# Antibody Fv replacements against a Pedobacter NlpE C-terminal OB domain-containing protein

The target is an NlpE C-terminal OB domain-containing protein from Pedobacter.

Target sequence: MNTYKKLFIAFFATIFLLYSCSDEKKVDEKSKPTIIKGLYSFGPEIKSFTDCIENKEYWVADSAKTLELAYNNLGFEKPYTPVYIEAECHFVKSDTSINADYDSTMVVTKLIKISKEIPEGPCSQ

Starting Fv, with heavy (HC) and light (LC) chains each numbered sequentially: VH: QVQLRESGPGLVKPSQTLSLTCTVSGDSVSNEYYVWNWIRQRPGRGLEWIGYILYNGSATYNPSLRSRIAISLETAKNQLSLRLSSVSAADTAIYYCARENLYIGDGFGGGHFDFWGQGTLVTVSS VL: DIQMTQSPSSLSASVGDRVTITCRASHNVDIYVNWYQQKPGKAPKLLIYAASTLQSGVPSRFSGSGSRTDFTLTISSLQPEDFAAYYCQQVIETPTTFGQGTRLEIK

All structures and outcomes here are computed predictions, with no experiment behind them.

## HC L102I + HC F108R + LC A50R + LC T53S

This candidate ranks lower than the starting design, its parent. In the parent's CDR-H3, HC L102 lies against target A64 and K65 and HC F108 grazes target T109, while the CDR-L2 positions make no steady contact. The candidate cannot be placed reliably on the target, and no single replacement can be blamed.

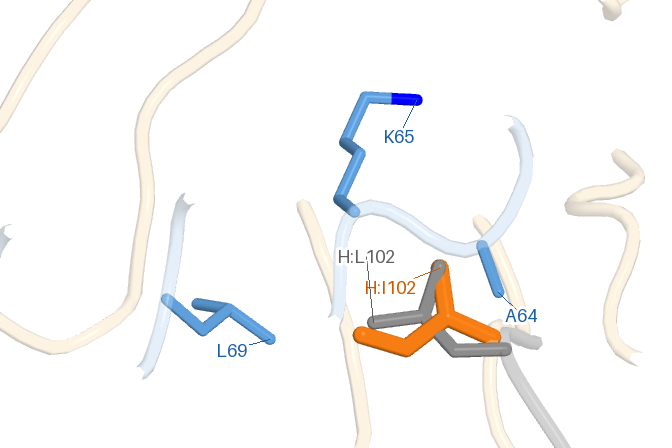
HC L102I near target A64, K65 and L69, with the old side chain gray, the new one orange and target residues blue. Throughout, dashed lines are the polar contacts of just the one model drawn; the text goes by what most predictions agree on, which may be fewer bonds.

## HC G105R + HC G110N + LC I31A + LC S52A

The predicted effect is negative. In the parent, HC G110 brushes target S63 and A64, LC I31 brushes target K30, and the other positions lack stable contacts. Removing glycines may restrict the shape of CDR-H3, but the new pose is too uncertain to tell.

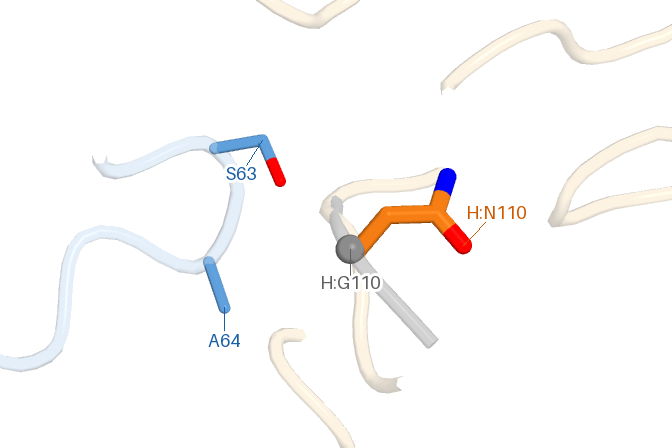
HC G110N, overlaid on the parent's pose, beside target S63 and A64.

## HC L102Y

HC L102Y scores below the parent. Leucine fits against target A64 and K65, whereas tyrosine yields no dependable pose. A larger ring with a polar tip may be hard to accommodate there.

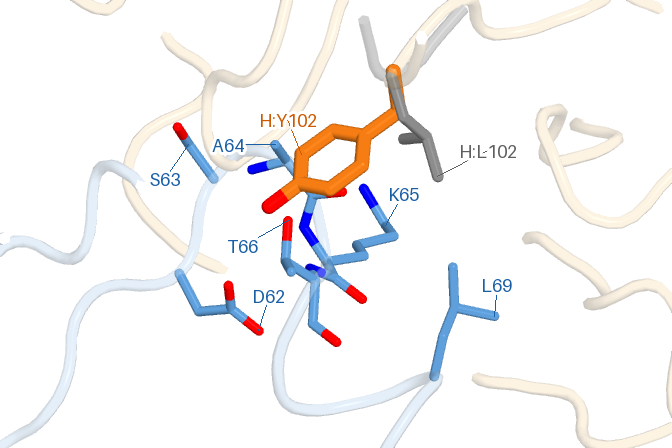
HC L102Y, overlaid on the parent's pose, near target A64, K65 and L69.

## LC D30W

LC D30W is expected to give a weaker binder. The CDR-L1 aspartate hydrogen-bonds to target H90, and the tryptophan's placement is unresolved. Losing a small polar partner for the histidine, adding bulk, or both could be responsible.

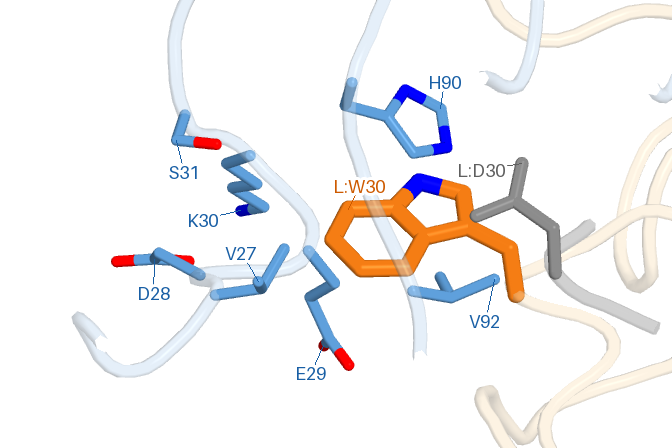
LC D30W with target K30, H90 and V92.

## LC V91T

LC V91T ranks higher and becomes the parent. The CDR-L3 valine only skims target S63, while threonine hydrogen-bonds to it through backbone and side chain. A hydroxyl added at nearly constant size plausibly suits this serine. The pose also shifts: HC L54 reaches target N72, HC L102 reaches target L69, and HC R66 forms a salt bridge with target E45, so the benefit may be partly indirect.

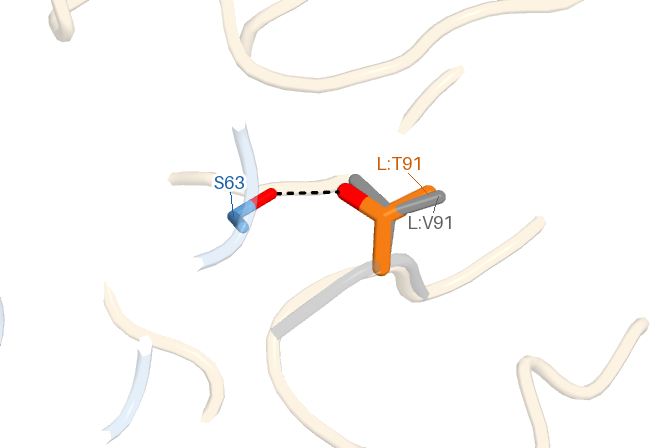
LC V91T beside target S63, with the earlier binder overlaid on the candidate's pose.

## HC Y52M + HC N56Q + HC S58F + LC T53I

This combination scores far below the parent. In CDR-H2, HC Y52 rests on target K65 and E68 and hydrogen-bonds to the latter. HC N56 and S58 lightly touch target N72, and LC T53 has no steady partner. Methionine lacks tyrosine's ring and hydroxyl, making it a suspect, but it is not tried alone and no trustworthy pose emerges.

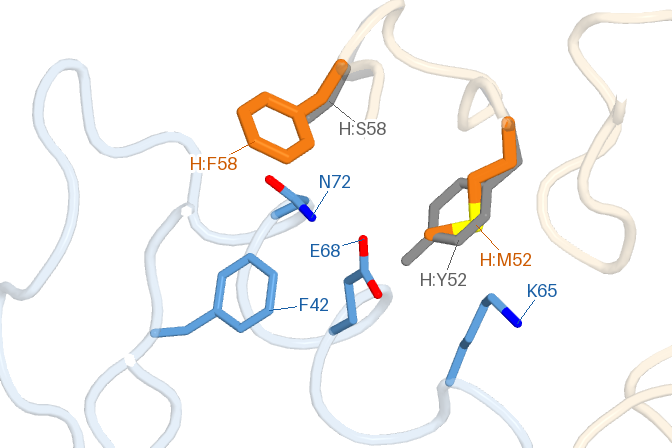
HC Y52M + HC S58F, overlaid on the parent's pose, with target F42, K65, E68 and N72.

## HC G109W

The predicted effect of HC G109W is negative. Where glycine has no stable contact, tryptophan leans on target A64. The pose shifts, adding hydrogen bonds from HC T60 to target E68 and from LC E93 to target W59. However, HC L54 leaves target N72, and HC L102 leaves target K65 and L69. The lost packing along the helix seems to outweigh the gains.

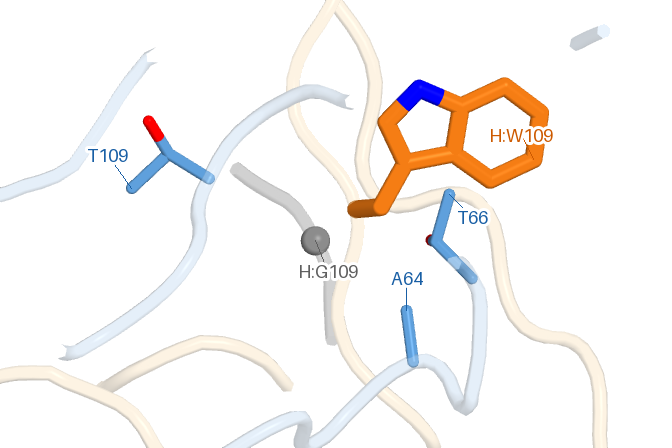
HC G109W near target A64, T66 and T109, with the parent overlaid on the candidate's pose.

## HC D106Y

HC D106Y ranks far lower than the parent. This CDR-H3 aspartate hardly touches target T109, and the candidate has no reliable pose. The contacts do not explain so large a drop.

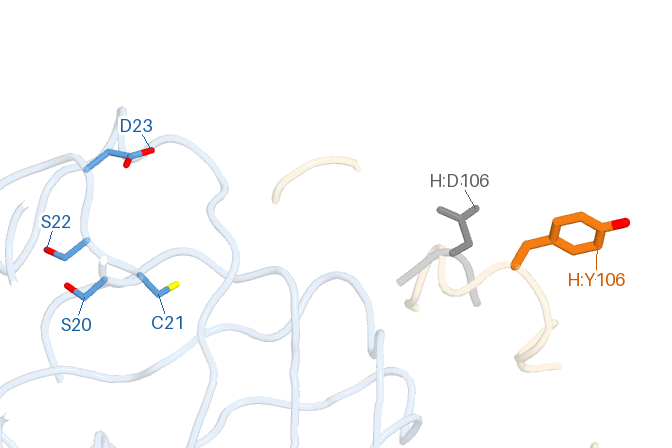
HC D106Y with target S20, C21, S22 and D23.

## HC D106E

With HC D106E, the Fv is expected to be a weaker binder. Glutamate loses the faint contact with target T109, HC F108 no longer packs there, and HC L54 comes off target N72. Since the charge is unchanged, aspartate's short side chain may matter for loop shape, which would also fit the tyrosine result.

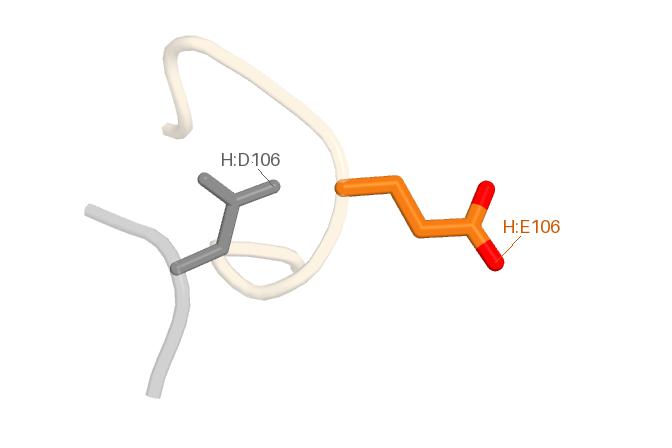
HC D106E, with the parent overlaid on the candidate's pose and no target residue close enough to draw.

## HC S30T + HC G111S + LC I31E + LC T91V

This candidate scores about level with the parent and is not kept. LC E31 gains a salt bridge to target K30, while HC position 30 still has no steady contact. HC S111 loses the glycine's backbone hydrogen bond to target S63, and LC V91 holds that serine only through its backbone. Packing on target A61, L69 and T109 also disappears. Gains and losses may simply cancel.

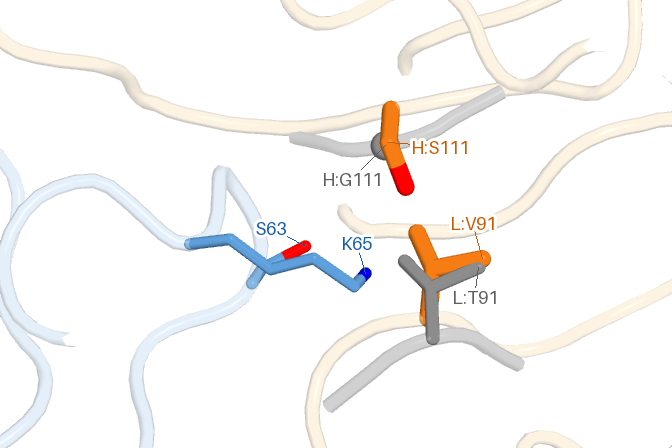
HC G111S + LC T91V with target S63 and K65.

## LC H27L

LC H27L scores below the parent. Leucine still lies against target D95 and T96, but cannot make the histidine's hydrogen bond to the D95 backbone. LC E93 trades its contacts with target T96 for a hydrogen bond to target W59, and the salt bridge from HC R66 to target E45 breaks. This polar loop appears to need more than packing.

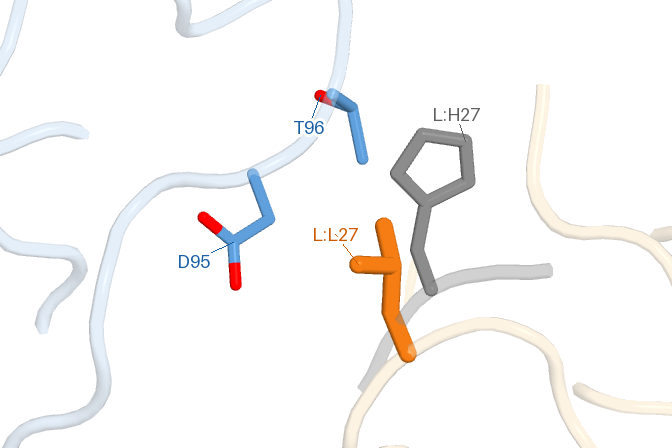
LC H27L with target D95 and T96.

## HC G111R

The predicted effect of HC G111R is strongly negative. The glycine bonds backbone to backbone with target S63, an approach that probably leaves too little room for a long, charged side chain. How the candidate would sit is uncertain.

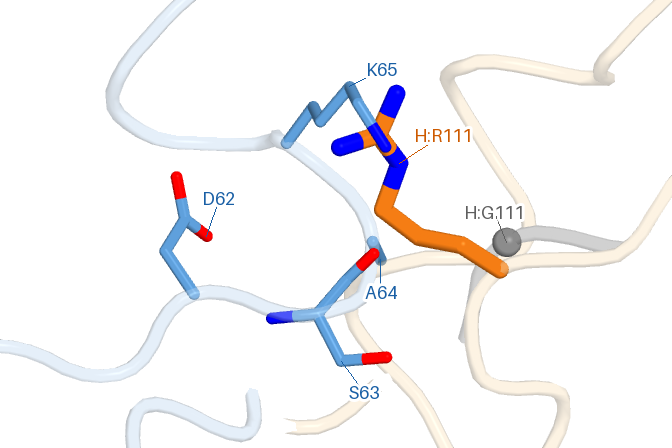
HC G111R, overlaid on the parent's pose, near target D62, S63, A64 and K65.

## HC G111S

On its own, HC G111S scores above the parent and is carried forward. The hydrogen bond to the target S63 backbone now comes from the serine side chain, which seems small enough to fit. Packing on target L69 and T109 is lost, as is the side-chain bond from LC T91 to target S63, so contacts explain the gain only partly. The accompanying replacements may have masked this benefit in the earlier combination.

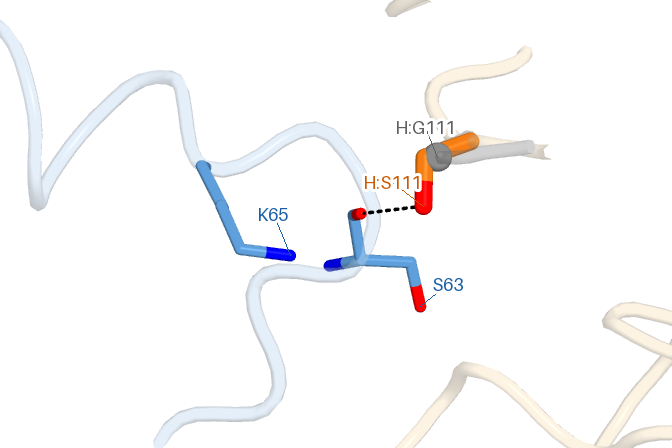
HC G111S with target S63 and K65.

## HC V35I + HC S58R + HC L102V + LC I92F

This candidate is expected to be a much stronger binder and becomes the parent. In CDR-H1, the longer HC I35 keeps target K65 and adds L69. HC V102 keeps target A64 and also meets L69, while LC F92 extends from target A61 onto V107. Where serine only grazes target N72, HC R58 hydrogen-bonds to it and to the target F76 backbone.

Elsewhere, HC N56 bonds to target N72 and HC S111 adds a backbone bond to target S63, while HC L54 loses target E68 and HC R66 loses target E45. Fuller cover of nonpolar surface and new hydrogen bonds probably both help, but no replacement can be credited individually.

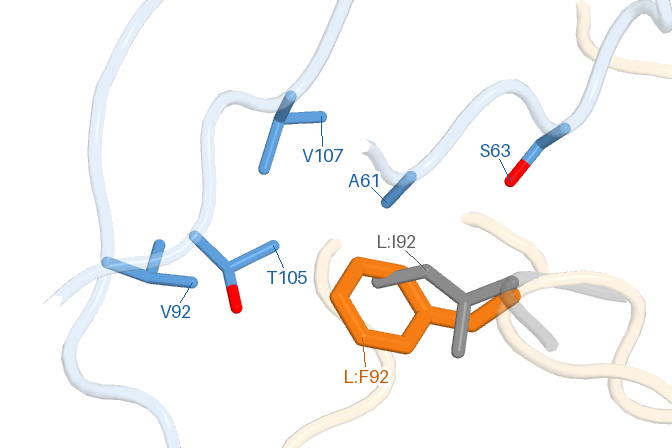
LC I92F with target A61, S63, V92, T105 and V107.

## HC G107I

HC G107I ranks about the same as the parent, which is retained. Glycine just brushes target T109 and K110, whereas isoleucine packs against them and target T66. Nonpolar contact with these polar residues may be worth little, or may be offset by loop strain.

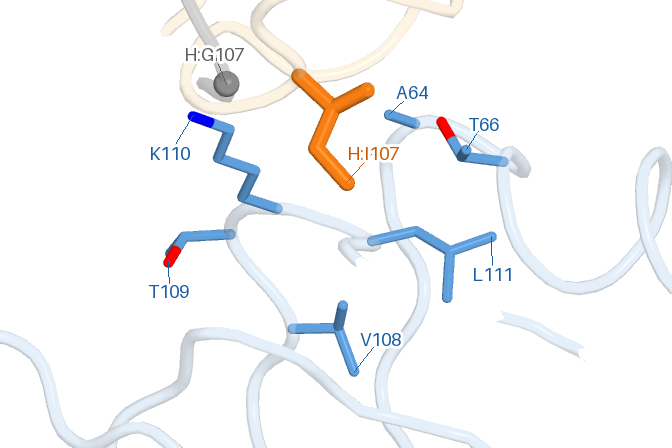
HC G107I with target T66, T109 and K110.

## Overall best design and what the predictions favor

The best design carries HC V35I + HC S58R + HC L102V + HC G111S + LC V91T + LC I92F. It ranks far higher than the start, and its interface is predicted with confidence.

Final sequence: VH: QVQLRESGPGLVKPSQTLSLTCTVSGDSVSNEYYIWNWIRQRPGRGLEWIGYILYNGRATYNPSLRSRIAISLETAKNQLSLRLSSVSAADTAIYYCARENVYIGDGFGGSHFDFWGQGTLVTVSS VL: DIQMTQSPSSLSASVGDRVTITCRASHNVDIYVNWYQQKPGKAPKLLIYAASTLQSGVPSRFSGSGSRTDFTLTISSLQPEDFAAYYCQQTFETPTTFGQGTRLEIK

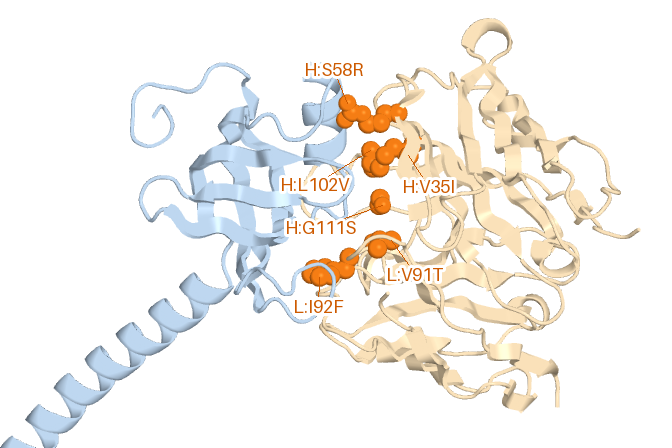
The final complex, with the target pale blue, the binder pale orange and side chains that differ from the start as orange spheres.

Along target A64 to N73, the predictions favor aliphatic side chains at HC 35, 54 and 102 around target L69. Polar partners surround them: HC E100 for target K65, HC Y52 for target E68, HC Y55 for target N73, and HC N56 and R58 for target N72. At target S63 they favor small hydroxyl residues, HC S111 and LC T91, with aromatic LC Y32 and F92 covering target V107. Polar LC H27, N28 and E93 hold the loop at target D95 and T96, and LC D30 pairs with target H90. The replacements at HC 35, 58 and 102 and LC 92 are supported only as a set.

The predictions disfavor large side chains at HC 102, 109 and 111, glutamate or tyrosine in place of HC D106, and hydrophobic replacements at LC 27 and 30. An added contact does not by itself raise a design's rank, especially when it displaces existing packing.